# Designing a minibinder against FlaF

A phenylalanine sits among acidic side chains on the flagellar biosynthesis regulator FlaF, offering an aromatic surface in charged surroundings. The binder facing it is a 77-residue miniprotein with two helices.

Target sequence: MSEALLSAQASTPVQPGASAPRPAGVNAYARRRSAKQQEAEVFARATRSLREAMGTDPAPMAVARAVADNRRLWDAVNIAVMDPTNQLPRELRAQIASIARAVLRECGEEKPDLSFIADMNEQVAGGLWS

Starting binder: MKKSKEERRKERKREVMREMLEFFEYALKWIKSELEELRKERRENGEEGDEEEEENLAAAYDWFKDAYKKAVKKYFQ

Predicted starting complex, target first:
Amino acid sequence: MSEALLSAQASTPVQPGASAPRPAGVNAYARRRSAKQQEAEVFARATRSLREAMGTDPAPMAVARAVADNRRLWDAVNIAVMDPTNQLPRELRAQIASIARAVLRECGEEKPDLSFIADMNEQVAGGLWS
Amino acid sequence: MKKSKEERRKERKREVMREMLEFFEYALKWIKSELEELRKERRENGEEGDEEEEENLAAAYDWFKDAYKKAVKKYFQ
Repeated sequence: MSEALLSAQASTPVQPGASAPRPAGVNAYARRRSAKQQEAEVFARATRSLREAMGTDPAPMAVARAVADNRRLWDAVNIAVMDPTNQLPRELRAQIASIARAVLRECGEEKPDLSFIADMNEQVAGGLWS
Repeated sequence: MKKSKEERRKERKREVMREMLEFFEYALKWIKSELEELRKERRENGEEGDEEEEENLAAAYDWFKDAYKKAVKKYFQ
């Protein structure tokens, strides 16, 4: 999946005479654009799962599945920001990890606050992966 | 009895929201810096193909600015 998107990036416009070597920061950010779109879609799906489970009289299994999906999502976020090849600034990575840990802690509560988790998803993902 | 479990949980959520405001502040600063560098490179190199990237960064900046205001209003009013 991600490799097909990387192939699309590799077919970027031909600029033979430009001989513009990719500036590290800008080109790396552009290459991650397709991965950003995939991550934004994962966040949107996980958030929708929570909001559907927040309806009147939700099925217990729907709540459990929504929480599990969001645990998996924020586990992946935490792993991604701890990866030393991550291009984000160190301070930003540390703050995202702290937020991820807080969300994961809420997911482990007996009665997780689904609204809180959905808010965190929506506000963070919209900015990072839009 | 003691400090209620619910009261301590509420306090922890407030602390998380405060951390989120700090995250938004750092994100805004970082994106603004990236935008300035991108715009400078376009002026110096005449590269027009990066306009979409500039628009995406500007949209992210606006998003975090709005998220900051909403979080202050919702959790610290």

Every structure and outcome here comes from computational prediction of the interface, not from measurement.

At the start, the binder's first helix lies across that phenylalanine, target F116, and reaches target L92 and I99. Its second helix covers target G126 and G127. Each step mutates the incumbent, the best binder so far. Residues belong to the binder unless labelled as the target's.

## Step 1: E41Y/Y75N

Problem: E41, in the first helix, has no lasting target contact, while Y75, in the second, hydrogen-bonds to target D119. What does E41Y/Y75N do?

Solution: Predicted binding is weaker, and the starting design stays. The variant cannot be placed reliably, but asparagine may be too short to reach target D119.

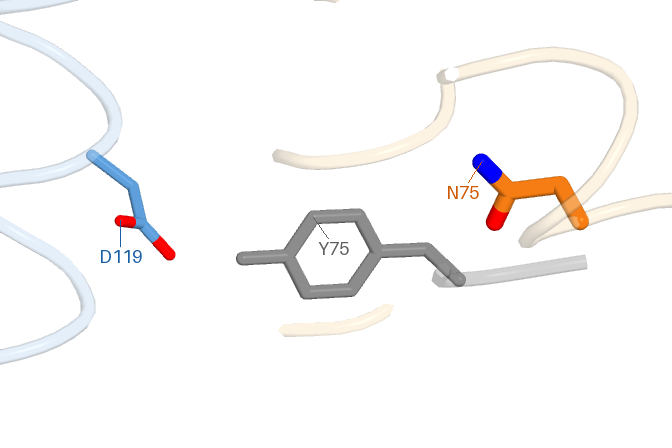
Y75N near target D119, overlaid on the earlier pose, with the old side chain gray, the new one orange and the target blue. Dashes in these pictures mark polar contacts in a single prediction; only those that persist from model to model count as bonds in the text.

## Step 2: E19M/A60S

Problem: E19, in the first helix, hydrogen-bonds to target S98, and A60, in the second, grazes target G127 and S130. How does E19M/A60S fare?

Solution: It comes out ahead in the prediction and becomes the incumbent. M19 rests against target S98 and I99, and S60 hydrogen-bonds to the backbone of target G127. The nonpolar packing, the new hydroxyl or both could be responsible.

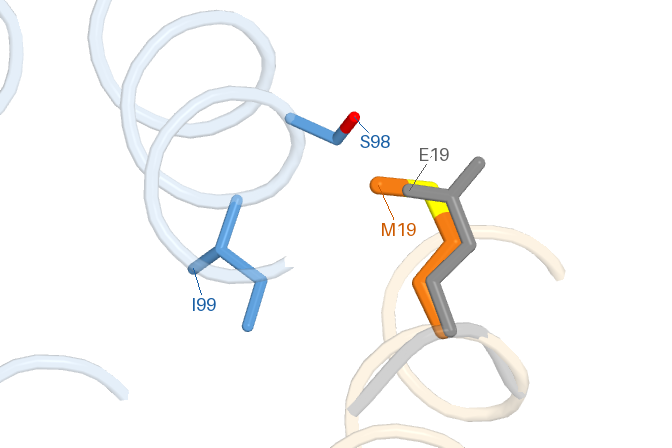
E19M beside target S98 and I99.

## Step 3: F23R/F64Y

Problem: F23, in the first helix, nestles among target L92, Q95, I96 and I99. F64, in the second, covers target G127. What follows from F23R/F64Y?

Solution: The pair is predicted to be neutral and is not kept. The binder shifts, and R23 retains only target L92. Y64 meets target A125 and G126, hydrogen-bonding to the former's backbone. Gains here and elsewhere may offset the lost packing.

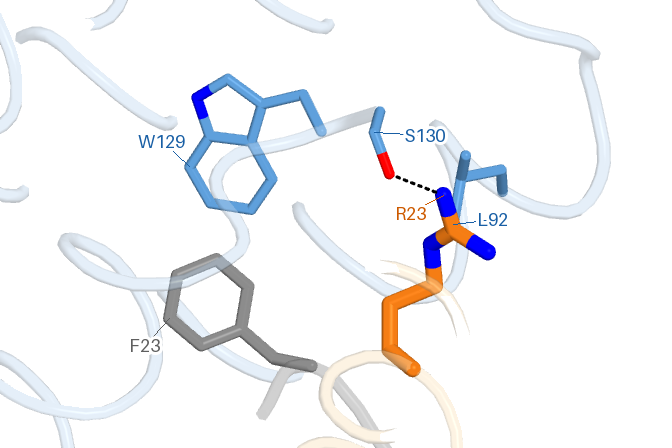
F23R with target L92, W129 and S130, the old binder overlaid on the new pose.

## Step 4: M19F/E52Y

Problem: M19 touches target S98 and I99. E52, in the second helix, hydrogen-bonds to target Y29 and forms a salt bridge with target R33. Does M19F/E52Y help or hurt?

Solution: It is expected to hurt and is dropped. No dependable pose emerges, so crowding by a rigid ring and loss of the charge pair are only possible explanations.

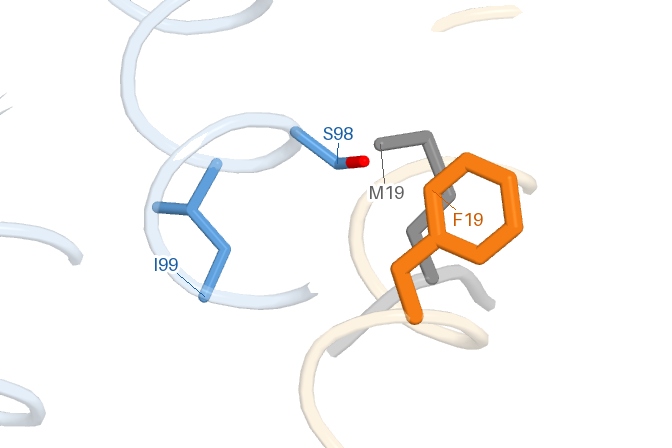
M19F beside target S98 and I99.

## Step 5: F23Y/A59I

Problem: F23 contacts target L92, Q95, I96 and I99, while A59, in the second helix, brushes target S130. What happens with F23Y/A59I?

Solution: The variant is a poorer predicted binder, so the incumbent stands. Its placement is uncertain. A hydroxyl may be costly to bury in this largely nonpolar patch, or isoleucine may be too bulky at position 59.

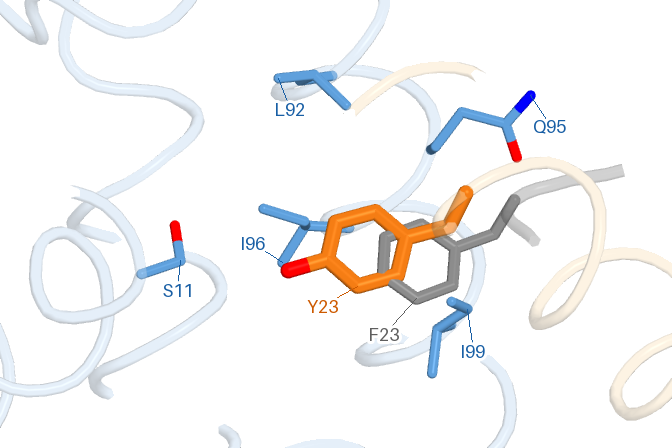
F23Y among target L92, Q95, I96 and I99.

## Step 6: K13H/K70V

Problem: K13, in the first helix, lies against target F116 and forms a salt bridge with target D113. K70, in the second, has no regular partner. How does K13H/K70V compare?

Solution: Predicted binding is stronger, and both mutations carry forward. H13 fits against target E106, D113 and F116, hydrogen-bonding to the glutamate, while W63 gains a hydrogen bond to the backbone of target Q123. A compact polar ring plausibly suits this acidic, aromatic corner. V70 makes no lasting contact, though its contribution cannot be excluded.

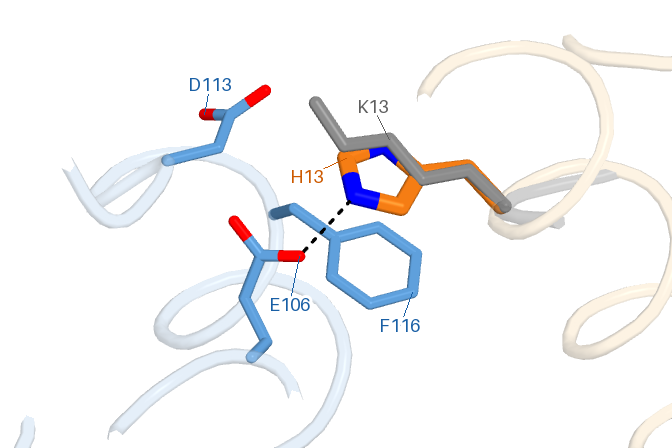
K13H with target E106, D113 and F116.

## Step 7: R12I/M20Q

Problem: In the first helix, R12 pairs with target E109 and lies against the like-charged target R105. M20 sits on target I99, M120 and V124. What does R12I/M20Q do?

Solution: It comes out far behind in the prediction and is discarded. There is no trustworthy pose, but the likely costs are a lost salt bridge and a polar amide facing a hydrophobic patch.

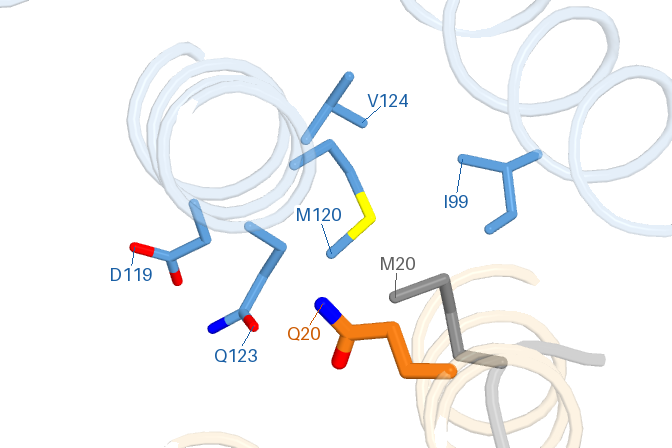
M20Q near target I99, M120 and V124.

## Step 8: H13W/F64V

Problem: H13 contacts target E106, D113 and F116, and F64 covers target G127. What is the effect of H13W/F64V?

Solution: Predicted binding is much weaker, and the incumbent remains. The variant has no reliable placement. Tryptophan may overfill the space histidine occupies, and valine may fall short of the surface that phenylalanine covers.

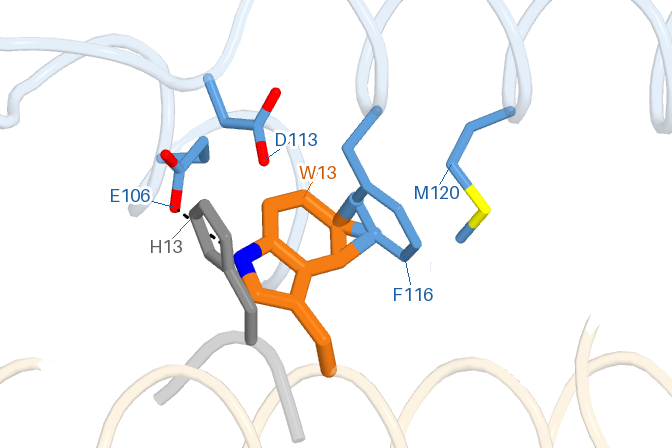
H13W with target E106, D113, F116 and M120.

## Step 9: H13Y/L57F

Problem: H13 hydrogen-bonds to target E106, whereas L57, in the second helix, has no consistent contact. How does H13Y/L57F fare?

Solution: The pair is predicted to be deleterious and is set aside. Y13 keeps histidine's neighbours and adds a hydrogen bond to target D113, F57 grazes target M1, and M17 loses target F116. These contacts do not clearly explain the result, although the larger ring may disturb nearby packing.

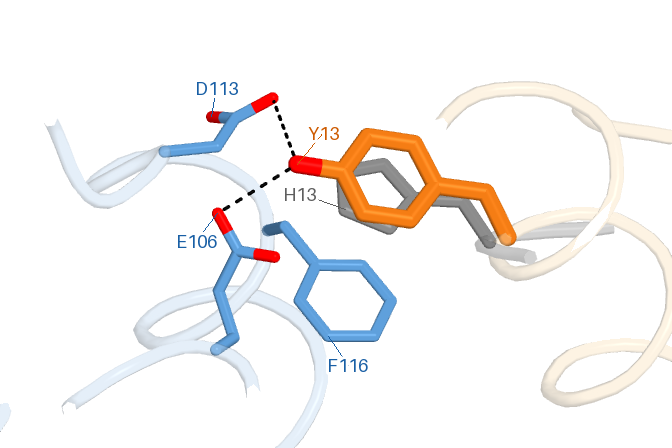
H13Y with target E106, D113 and F116.

## Step 10: E52Q/N56D

Problem: In the current incumbent, neither E52 nor N56 holds a steady target contact. What happens when E52Q/N56D moves a negative charge one turn along the second helix?

Solution: The result is a better predicted binder and the new incumbent. Q52 leans on target Y29 and R33, and D56 hydrogen-bonds to that tyrosine and forms a salt bridge with that arginine. E53 also engages target Y29 and R32, and S60 hydrogen-bonds to target S130. The acid seems better placed to meet this basic patch.

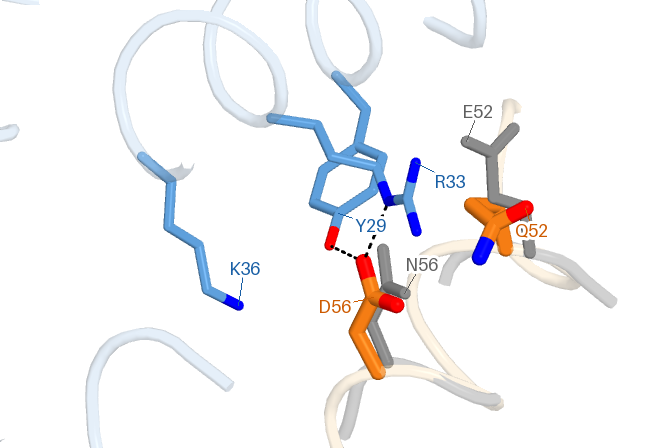
E52Q/N56D with target Y29, R33 and K36, the old binder overlaid on the new pose.

## Step 11: F23I/E47D

Problem: F23 spans target L92, Q95, I96 and I99, while E47, in the loop, has no stable partner. What does F23I/E47D do?

Solution: It is a far poorer predicted binder and is rejected. I23 no longer reaches target I96 or I99, the binder shifts, and R12 loses its salt bridge to target E109. D47 remains unengaged, so the shorter, branched side chain at 23 is the likelier cause.

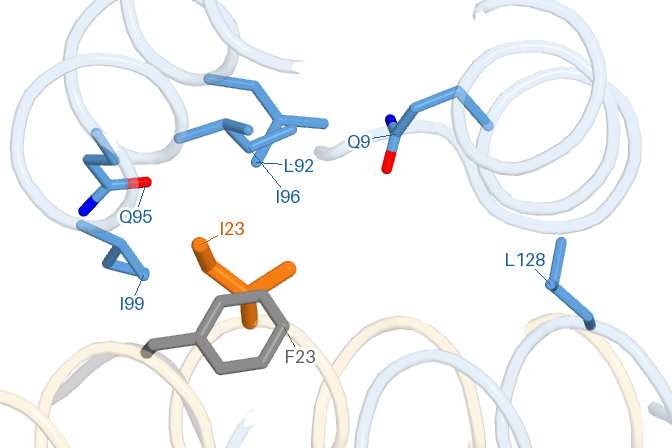
F23I among target L92, Q95, I96 and I99.

## Step 12: E48V/F64N

Problem: E48, in the loop, makes no persistent contact, and F64 lies over target G127 and L128. How does E48V/F64N compare?

Solution: It comes out behind in the prediction and is not kept. V48 finds no partner, N64 retains only target G127, and the pose changes, separating E53 from target Y29 and R32. A small amide probably replaces the ring's nonpolar surface poorly.

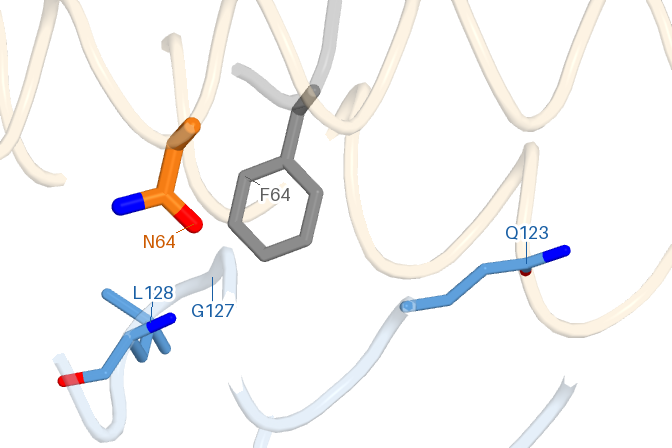
F64N near target Q123, G127 and L128.

## Step 13: R9Q

Problem: R9, early in the first helix, forms a salt bridge with target E106 and hydrogen-bonds to the backbone of target K111. What does R9Q do?

Solution: This single mutation is predicted to be beneficial and joins the incumbent. Q9 hydrogen-bonds to target E106, D50 gains contact with target Y29, and S60 loses its bond to target S130. The contacts offer no clear explanation, though a neutral amide may cost less to strip of water than a charged group.

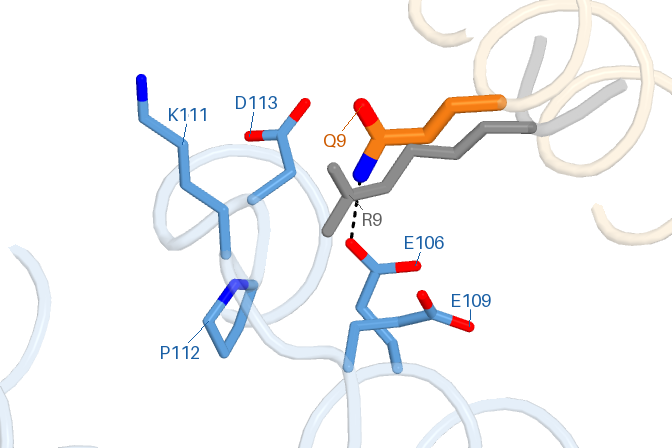
R9Q with target E106, E109 and K111.

## Step 14: K5E/E22D

Problem: In the first helix, K5 skims target E110, and E22 has a backbone hydrogen bond with target Q95. What follows from K5E/E22D?

Solution: Predicted binding is about the same, so the incumbent stays. E5 has no lasting contact and D22 preserves the backbone bond, suggesting that neither original side chain contributes much.

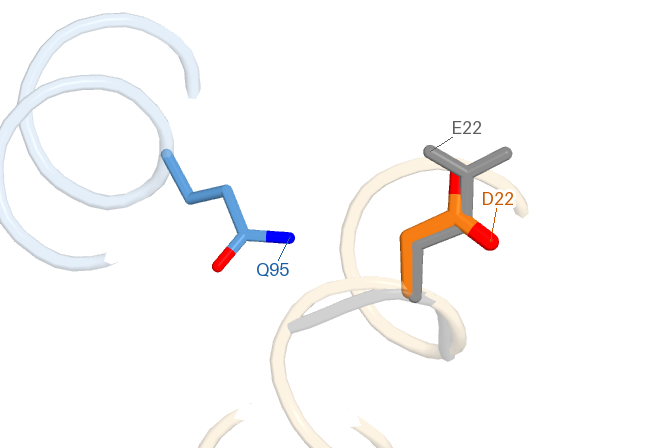
E22D beside target Q95.

## Step 15: E22D/Y26F

Problem: E22 has its backbone bond with target Q95, and Y26, a turn further on, rests on target E91 and L92. How does E22D/Y26F fare?

Solution: It comes out level in the prediction and is not adopted. D22 keeps the bond, F26 keeps both neighbours and adds target P89, and D50 loses target Y29. The hydroxyl at position 26 appears dispensable.

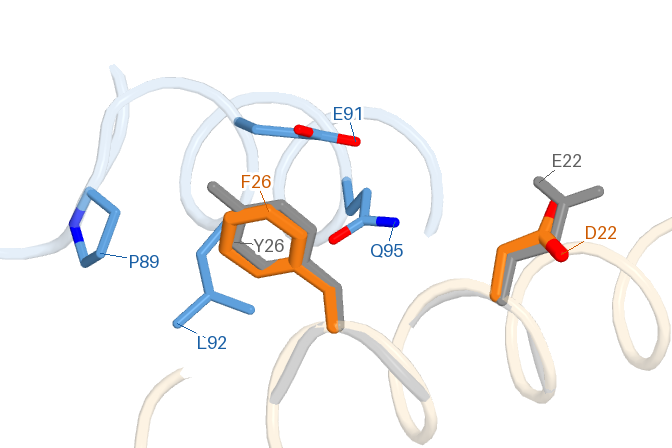
E22D/Y26F with target P89, E91, L92 and Q95.

## Step 16: W63N/A67G

Problem: In the second helix, W63 covers target G126 and G127 and hydrogen-bonds to the backbone of target Q123, a residue A67 just reaches. What does W63N/A67G do?

Solution: The pair is predicted to be neutral, leaving the incumbent in place. N63 touches target G126 and hydrogen-bonds to its backbone, while G67 still grazes target Q123. The replacement bond may help compensate for the missing ring.

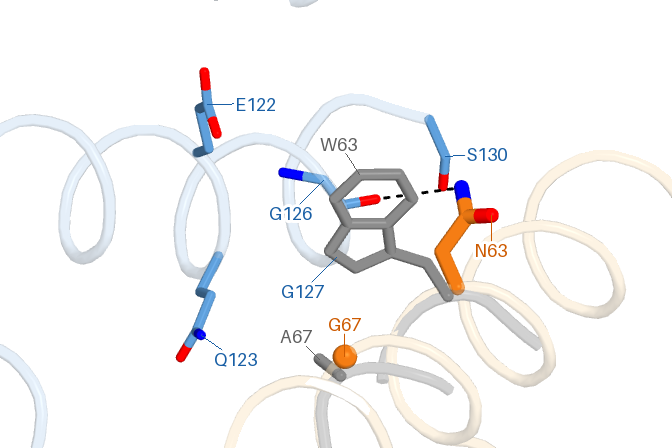
W63N/A67G near target Q123, G126 and G127.

## Step 17: E22D

Problem: E22 meets target Q95 through a backbone hydrogen bond. What does E22D do alone?

Solution: Predicted binding is essentially unchanged, and E22 stays. The bond persists, as expected if side-chain length matters little, although D50 loses target Y29. This suggests that K5E and Y26F are also close to neutral.

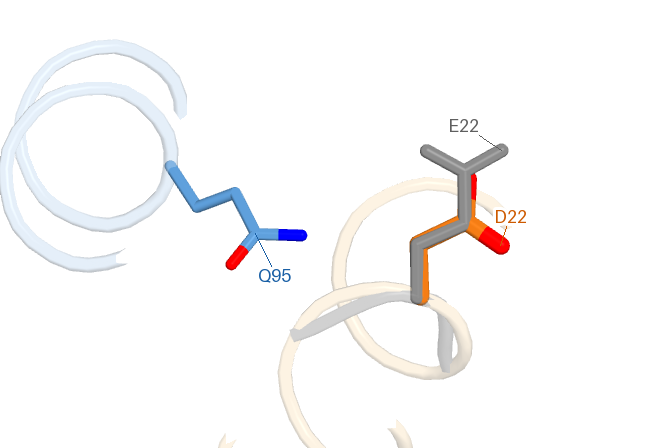
E22D next to target Q95.

## The final design

The best design comes from step 13 and carries R9Q/K13H/E19M/E52Q/N56D/A60S/K70V. It is a far better predicted binder than the start, with a confidently modelled interface.

Final binder: MKKSKEERQKERHREVMRMMLEFFEYALKWIKSELEELRKERRENGEEGDEQEEEDLAASYDWFKDAYKVAVKKYFQ

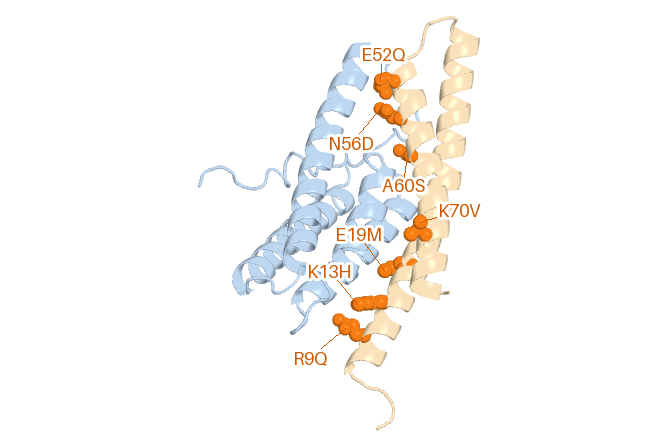
The final complex, with the target pale blue, the binder pale orange and side chains that differ from the start as orange spheres.

## What FlaF wants from a binder

The predictions favor a nonpolar stripe along the first helix. V16, M17 and M20 cover the region around target F116 and M120, while F23, Y26 and W30 gather around target L92. At the acidic end, they favor glutamine at 9 and histidine at 13, both bonding to target E106, with R12 paired to target E109.

On the second helix, they favor Q52, E53 and D56 facing target Y29, R32 and R33, with a small hydroxyl at 60 and an aromatic ring at 64 over target G127. K74 and Y75 supply polar partners for target D119. Positions 5, 22, 26, 63 and 67 tolerate the mutations tried.

The predictions discourage larger rings at 13, phenylalanine in place of M19, glutamine at 20, smaller side chains at 64 and asparagine at 75. Isoleucine and tyrosine at 23 also appear in poorer variants, although arginine is tolerated alongside F64Y in a shifted pose. All these cautions come from paired mutations, so none isolates a single culprit.